# Tuning a nanobody against a bacterial YbjN domain-containing protein

The target, a bacterial YbjN domain-containing protein: MIDWRKLCTGAQDVQIDGEAVVVTLGRGRQHRVDVASKGEAVELRAVIARRAMVDEQDNPALAAWYRNRAVSLVGFRVDDRGRLVGESWVPGAGLTADEFLVYLRGIATACDLFEFQLTGKDRE

The starting nanobody, numbered sequentially along its chain: QVQLVESGGGLVQPGGSLRLSCAASGITGGYPPMGWYRQAPGKQRELVARSLDEDVTFYADSVKGRFTISRDNDKSTVYLQMNSLKPEDTAVYYCNILLYDDVTGDYYQSWGQGTQVTVSS

Predicted starting complex, target first:
Amino acid sequence: MIDWRKLCTGAQDVQIDGEAVVVTLGRGRQHRVDVASKGEAVELRAVIARRAMVDEQDNPALAAWYRNRAVSLVGFRVDDRGRLVGESWVPGAGLTADEFLVYLRGIATACDLFEFQLTGKDRE
Amino acid sequence: QVQLVESGGGLVQPGGSLRLSCAASGITGGYPPMGWYRQAPGKQRELVARSLDEDVTFYADSVKGRFTISRDNDKSTVYLQMNSLKPEDTAVYYCNILLYDDVTGDYYQSWGQGTQVTVSS
């Protein structure tokens, strides 16, 4: 079990909220990243779009597939609740706060960008 | 079954260079996170460098600017170029890969056998 909460302490752009971290991206933008231990990895997971928005898309699974070919670090998919999500799995061995913060900021940024591209708007 | 074979270790003088290689077999596709760790006598195994994918890397502070991790995905091989070696870099270096077990739904790490690097006059 990785004590990921202590890896967040002291970072001004990162706030722990239960089993999640809220990452501040600037200009009032935020993204919530759920954190879990999965065996020997830490799973980072962020919701990009809820079911209602996903249902408006012609083929959300295909959109995620194309995005996965273009984006490093983060995998995109539609989950079993019909939500579009971004996920990263980080090896737990040797994980430091500096490294963990790189990944938290990375998934938050990638998911925020995908959300913007999906909606065609700058959400502030 | 995934197997990792390290090579390239040896004895080198301070200031010298070595290039470690880790060939992975049994990978079923993708770009799994791979990395290098080291363990000096009497110390805990520590991360040296990690490649999460083709463009995302991380280095321990003690090796930044001296070591470079790289990958050749066509050969399923990760490399560690070690320059400006110091006696403090003496350790067994282990290759590591993060894998998904679709039966258990969990991730696990697989390790190579290690290759000795000795930096000594």

All structures and mutation effects here are computed predictions, not measurements.

## Round 1: p.Leu98Ile

The binder's Leu98, in CDR3, rests against target Ala41 and Pro91. With isoleucine, predicted affinity decreases, and the starting design remains the baseline. The variant cannot be placed reliably, so contacts offer no explanation.

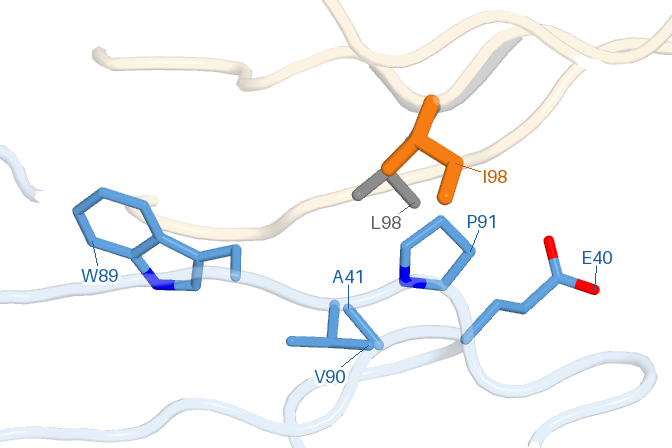
Mutation p.Leu98Ile overlaid on the earlier pose, with the old side chain gray, the new orange, and target residues including Ala41 and Pro91 blue. Each close-up shows one of several predicted models, with close polar atoms joined by dashes; the description keeps to bonds found in a majority of the models.

## Round 2: p.Pro33Ile and p.Leu98Phe

Pro33 in CDR1 and Leu98 in CDR3 both touch target Pro91. With isoleucine and phenylalanine respectively, predicted affinity increases greatly, and the pair enters the baseline.

The pose shifts. Binder Ile33 reaches target Leu73, Pro91 and Tyr103, while Phe98 lies against target Trp89 and Pro91. Larger nonpolar side chains probably cover this hydrophobic surface better, though neither mutation can be credited alone.

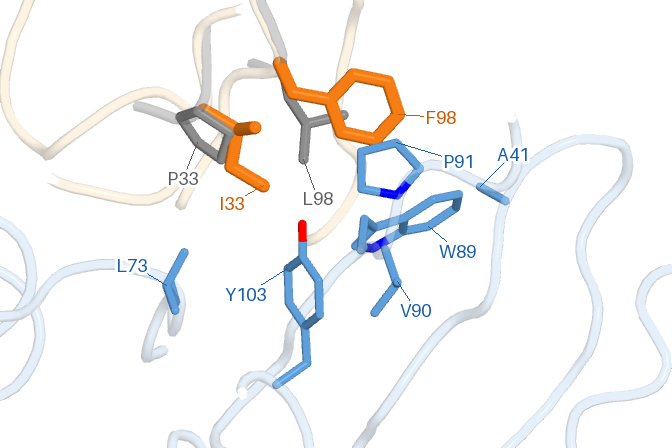
Mutations p.Pro33Ile and p.Leu98Phe near target Leu73, Trp89, Pro91 and Tyr103, with the old binder overlaid on the new pose.

## Round 3: p.Val56Ile and p.Phe58Leu

In CDR2, Val56 grazes target Val102, and Phe58 covers Asp98, Glu99 and Val102 on a target helix. The double mutant underperforms the baseline badly in silico.

Ile56 still only grazes the target, and Leu58 keeps just Glu99. Reduced coverage of the helix may contribute.

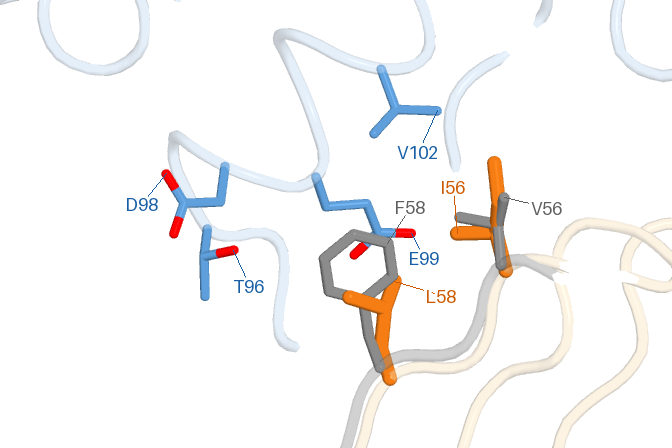
Mutations p.Val56Ile and p.Phe58Leu beside target Asp98, Glu99 and Val102.

## Round 4: p.Phe58Lys

Lysine replaces the binder ring that lies against the target's acidic Asp98 and Glu99. Predicted affinity decreases sharply.

Lys58 touches target Glu99 and hydrogen-bonds to the Gly94 backbone, but forms no salt bridge and leaves Asp98 and Val102. Broad packing seems to matter more here than complementary charge.

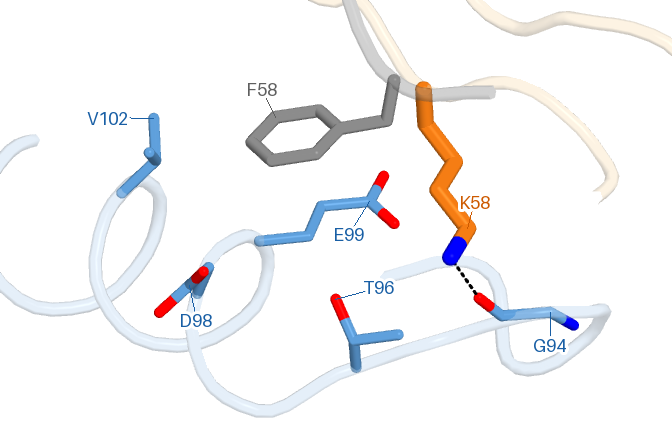
Mutation p.Phe58Lys near target Gly94, Asp98, Glu99 and Val102.

## Round 5: p.Phe58Leu

Binder Phe58, which spans target Asp98, Glu99 and Val102, now becomes leucine on its own. The variant underperforms in silico, so phenylalanine stays.

Leu58 again reaches only Glu99, suggesting that hydrophobicity cannot replace the ring's breadth. The loss is milder than in round 3, so p.Val56Ile probably adds a cost in that pairing.

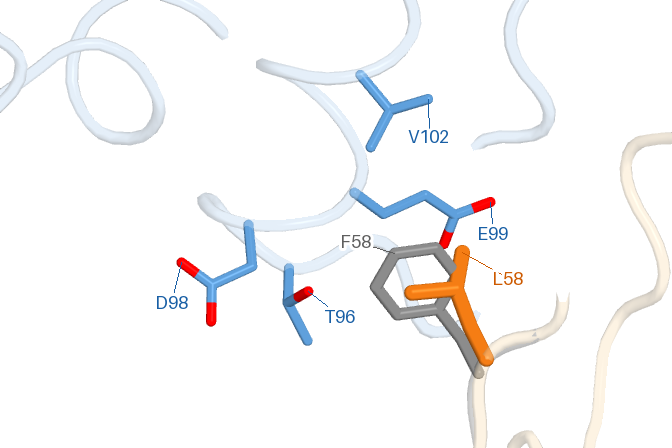
Mutation p.Phe58Leu facing target Asp98, Glu99 and Val102.

## Round 6: p.Tyr31His

Tyr31 in CDR1 contacts target Ser72. Predicted affinity increases with histidine, which is carried into the baseline.

His31 lies along target Arg69, Ala70, Val71 and Ser72, and binder Phe98 picks up target Val90. The smaller ring plausibly fits better where the target's helix gives way to a loop.

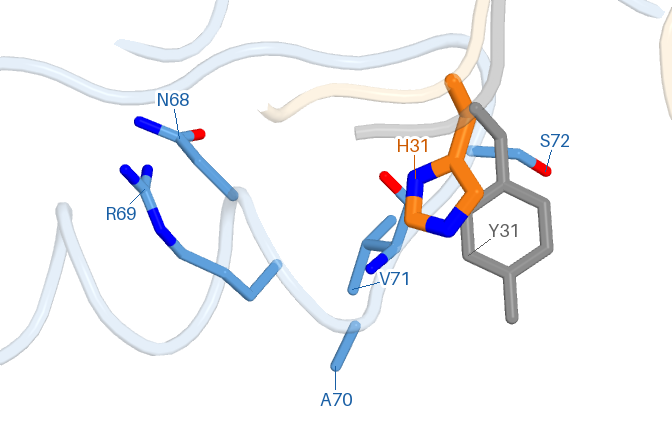
Mutation p.Tyr31His alongside target Arg69, Ala70, Val71 and Ser72.

## Round 7: p.Arg50Tyr and p.Phe58Leu

Arg50 in CDR2 touches target Pro91, hydrogen-bonds to the Ala93 backbone and forms a salt bridge with Glu99, which binder Phe58 also contacts. Replacing both decreases predicted affinity steeply.

No reliable pose emerges. Tyrosine cannot supply arginine's charge, a plausible cost, but p.Phe58Leu is already unfavorable alone and the effect of p.Arg50Tyr is not isolated.

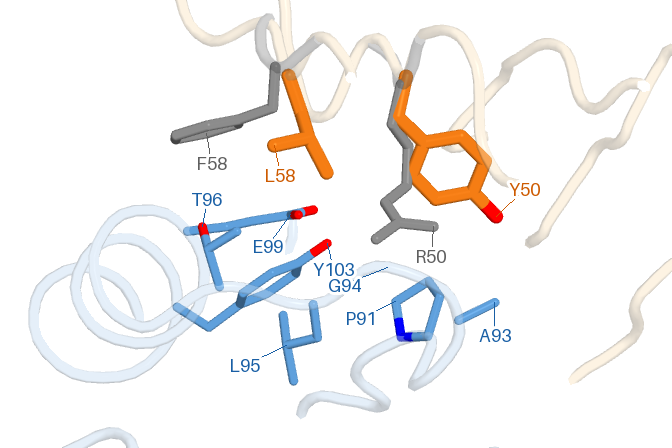
Mutations p.Arg50Tyr and p.Phe58Leu overlaid on the earlier pose, near target Pro91, Ala93 and Glu99.

## Round 8: p.Gly105Phe

Gly105 in CDR3 hydrogen-bonds through its backbone to target Trp89. The phenylalanine variant underperforms in silico.

Phe105 meets target Arg77, but the backbone bond disappears, as does the bond from binder Asp102 to target Asn68. Glycine may permit a loop shape that bulkier residues disturb.

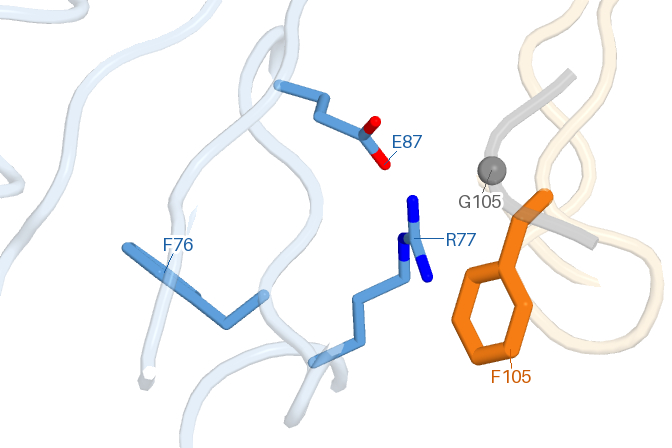
Mutation p.Gly105Phe near target Phe76, Arg77 and Glu87.

## Round 9: p.Asp102Leu and p.Tyr107Asp

In CDR3, Asp102 hydrogen-bonds to target Asn68 and pairs with Arg69, while Tyr107 leans on target Ala41 and Trp89. Together, the mutations bring a large decrease in predicted affinity.

Leu102 merely touches Asn68, and Asp107 retains only Trp89. Lost polar bonds, lost aromatic packing or both could be responsible.

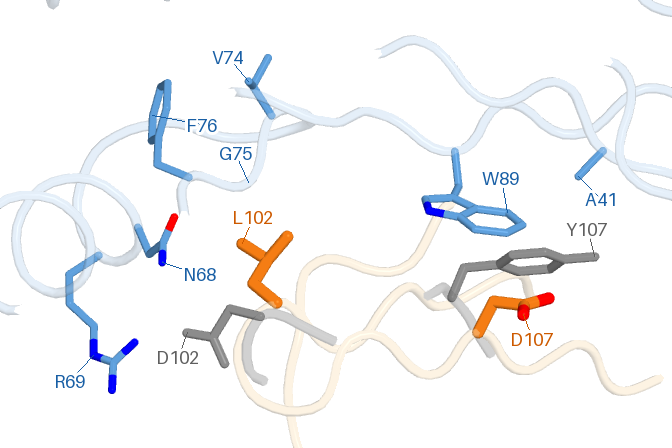
Mutations p.Asp102Leu and p.Tyr107Asp with target Ala41, Asn68, Arg69 and Trp89.

## Round 10: p.Tyr100Lys

Tyr100 in CDR3 sits against target Gly75, Glu87 and Trp89, and hydrogen-bonds to Glu87. Lysine underperforms by a wide margin in silico.

Lys100 keeps Trp89 and forms a salt bridge with target Glu43, but the pose shifts and binder His31 and Ile33 lose contacts. The new charge pair apparently cannot make up for a ring seated on the target's strands.

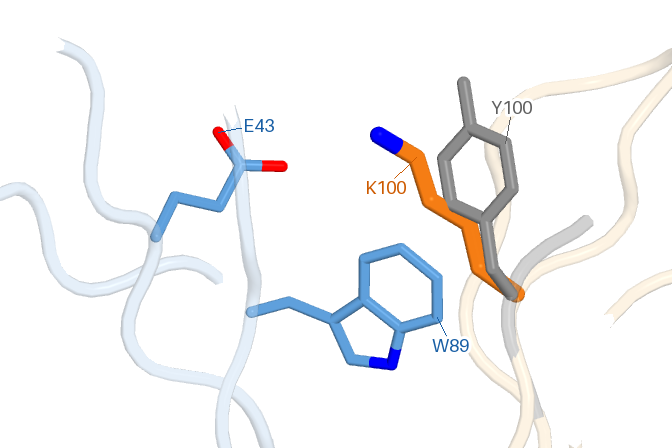
Mutation p.Tyr100Lys near target Glu43 and Trp89, with the old binder overlaid on the new pose.

## Round 11: p.Tyr107Pro

Binder Tyr107, which spans target Ala41 and Trp89, becomes proline. Predicted affinity decreases markedly.

Pro107 touches only Trp89, and binder Phe98 also loses Ala41. Proline's short reach is a likely cause, perhaps compounded by its constrained backbone.

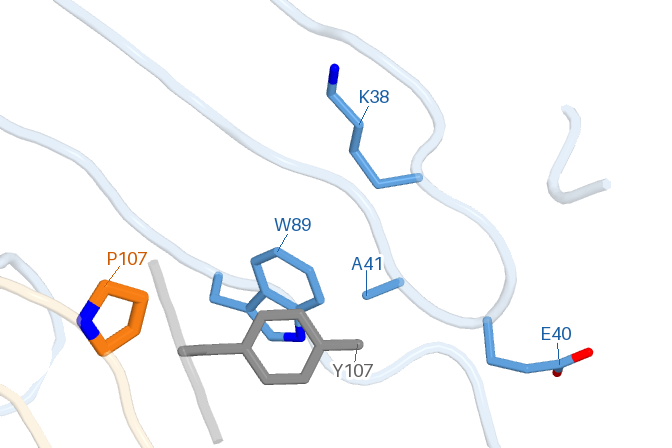
Mutation p.Tyr107Pro beside target Glu40, Ala41 and Trp89.

## Round 12: p.Phe98Leu and p.Gly105Pro

In the baseline, binder Phe98 contacts target Ala41, Trp89, Val90 and Pro91, and binder Gly105 bonds to Trp89. This combination strongly underperforms in silico.

Leu98 keeps only Trp89 and Pro91, while Pro105 trades the backbone bond for contact with target Arg77. Either change could account for the loss.

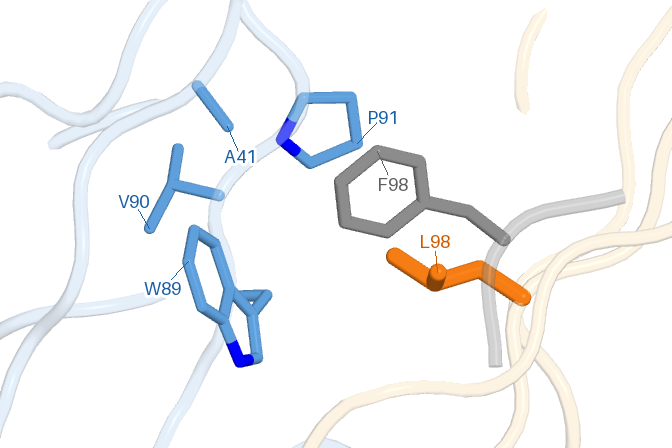
Mutation p.Phe98Leu among target Ala41, Trp89, Val90 and Pro91.

## Round 13: p.Tyr107Ser

Serine keeps a hydroxyl at binder position 107 but removes the ring beside target Ala41 and Trp89. Predicted affinity decreases greatly.

Ser107 touches only Trp89, and binder Phe98 loses target Val90. Aspartate, proline and serine all miss Ala41, which suggests that this position needs a large side chain.

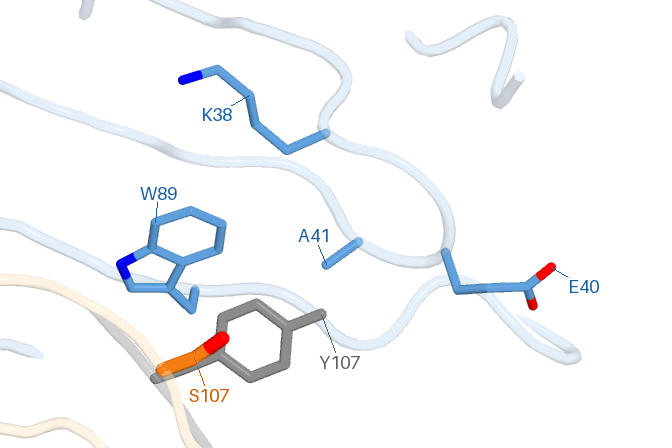
Mutation p.Tyr107Ser near target Glu40, Ala41 and Trp89.

## Round 14: p.Ile33His

Binder Ile33 nestles among target Leu73, Pro91 and Tyr103. With histidine, the design underperforms severely in silico.

His33 keeps Leu73 and Tyr103 but loses Pro91, and CDR3 contacts rearrange. A polar ring probably suits this hydrophobic patch less well than a branched aliphatic chain.

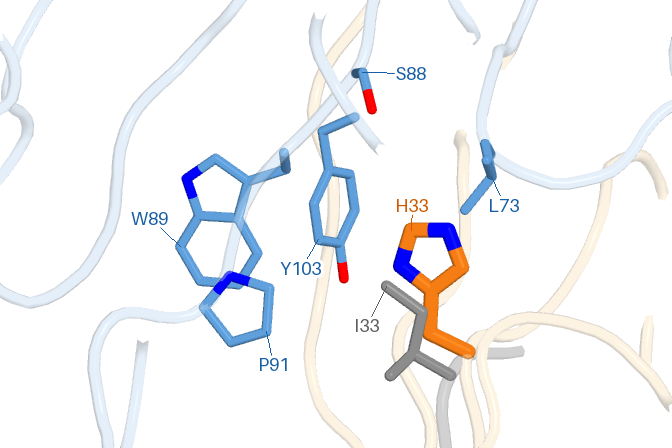
Mutation p.Ile33His among target Leu73, Pro91 and Tyr103.

## Round 15: p.Gly30Thr and p.Tyr107Trp

Gly30 in CDR1 just brushes target Asn68, and binder Tyr107 rests on target Ala41 and Trp89. Enlarging both decreases predicted affinity.

Thr30 meets target Asn68 and Arg69. Trp107 leaves Ala41, contacts target Leu73, Val74, Ser88 and Trp89, and bonds to the Glu87 backbone. However, binder Phe98 loses packing and Tyr100 loses its hydrogen bond, which may outweigh the gains.

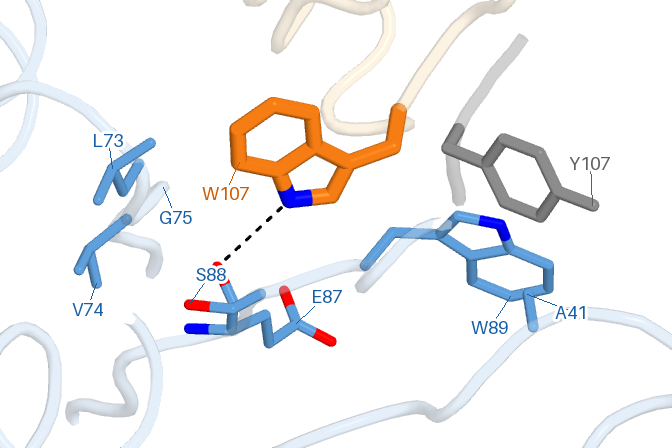
Mutation p.Tyr107Trp with target Ala41, Leu73, Glu87 and Trp89.

## Round 16: p.Leu52Phe and p.Phe58Met

Leu52 in CDR2 touches target Leu73, Glu99, Val102 and Tyr103, sharing the target helix with binder Phe58. The pair of mutations underperforms heavily in silico.

Phe52 gains a backbone bond to target Ser72 but leaves Glu99 and Val102, and Met58 misses target Asp98. Binder Ile33 also loses its hydrophobic partners, possibly through crowding by the new ring.

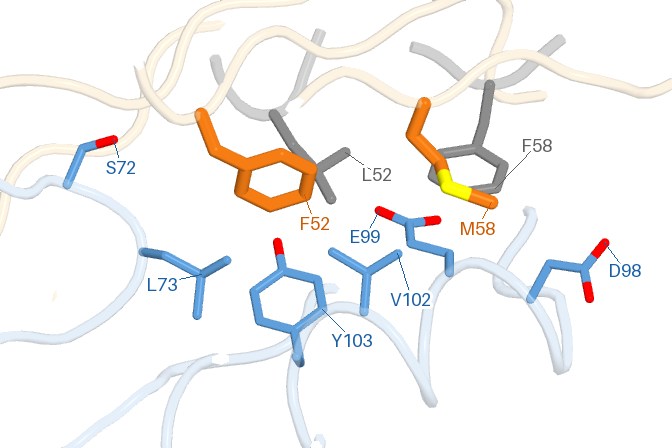
Mutations p.Leu52Phe and p.Phe58Met near target Leu73, Glu99, Val102 and Tyr103.

## Round 17: p.His31Asn

Binder His31 follows the target from Arg69 to Ser72. Predicted affinity decreases with asparagine, so histidine stays.

Asn31 hydrogen-bonds to Ser72 but gives up the wider packing, and binder Asp102 loses its salt bridge. Since tyrosine also does less well, a compact ring seems the best fit among those tried.

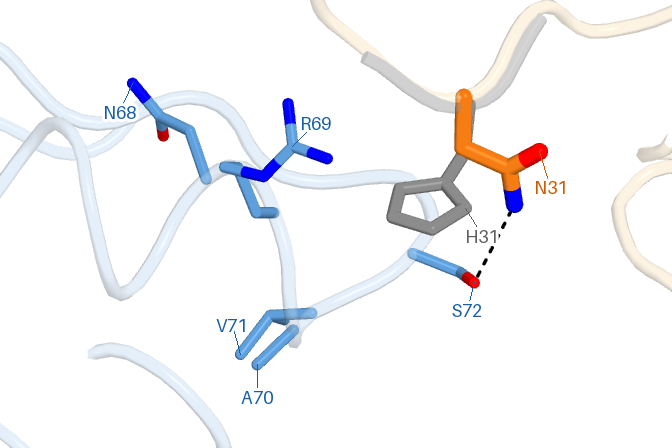
Mutation p.His31Asn alongside target Arg69, Ala70, Val71 and Ser72.

## What the predictions favor

The best design is the baseline from round 6, carrying p.Tyr31His, p.Pro33Ile and p.Leu98Phe. It far outperforms the start in silico, and its interface is modelled with confidence.

Its sequence: QVQLVESGGGLVQPGGSLRLSCAASGITGGHPIMGWYRQAPGKQRELVARSLDEDVTFYADSVKGRFTISRDNDKSTVYLQMNSLKPEDTAVYYCNIFLYDDVTGDYYQSWGQGTQVTVSS

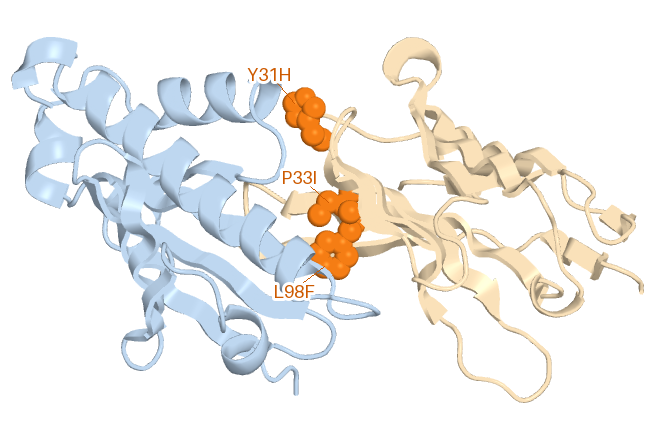
The final complex, with the target pale blue, the binder pale orange and the side chains that differ from the start as orange spheres.

The predictions favor a binder that covers the target's hydrophobic surface around Ala41, Leu73, Trp89, Pro91 and Tyr103. On the binder, that means aliphatic Ile33 and Leu52, with aromatic Phe98, Tyr100 and Tyr107 gathered around target Trp89. They also favor binder Phe58 across the helix bearing target Glu99, and compact His31 beside target Ser72.

Polar links appear worth keeping: binder Arg50 to target Glu99, Asp102 to target Asn68 and Arg69, and the Gly105 backbone to target Trp89. The evidence for binder Arg50, Leu52 and Asp102 is weaker, since each changes only alongside another residue.

The predictions disfavor shrinking the rings at binder positions 58 and 107, trading Phe58 or Tyr100 for lysine even near acidic target residues, placing histidine at 33, and adding bulk that wins new contacts at the expense of established ones.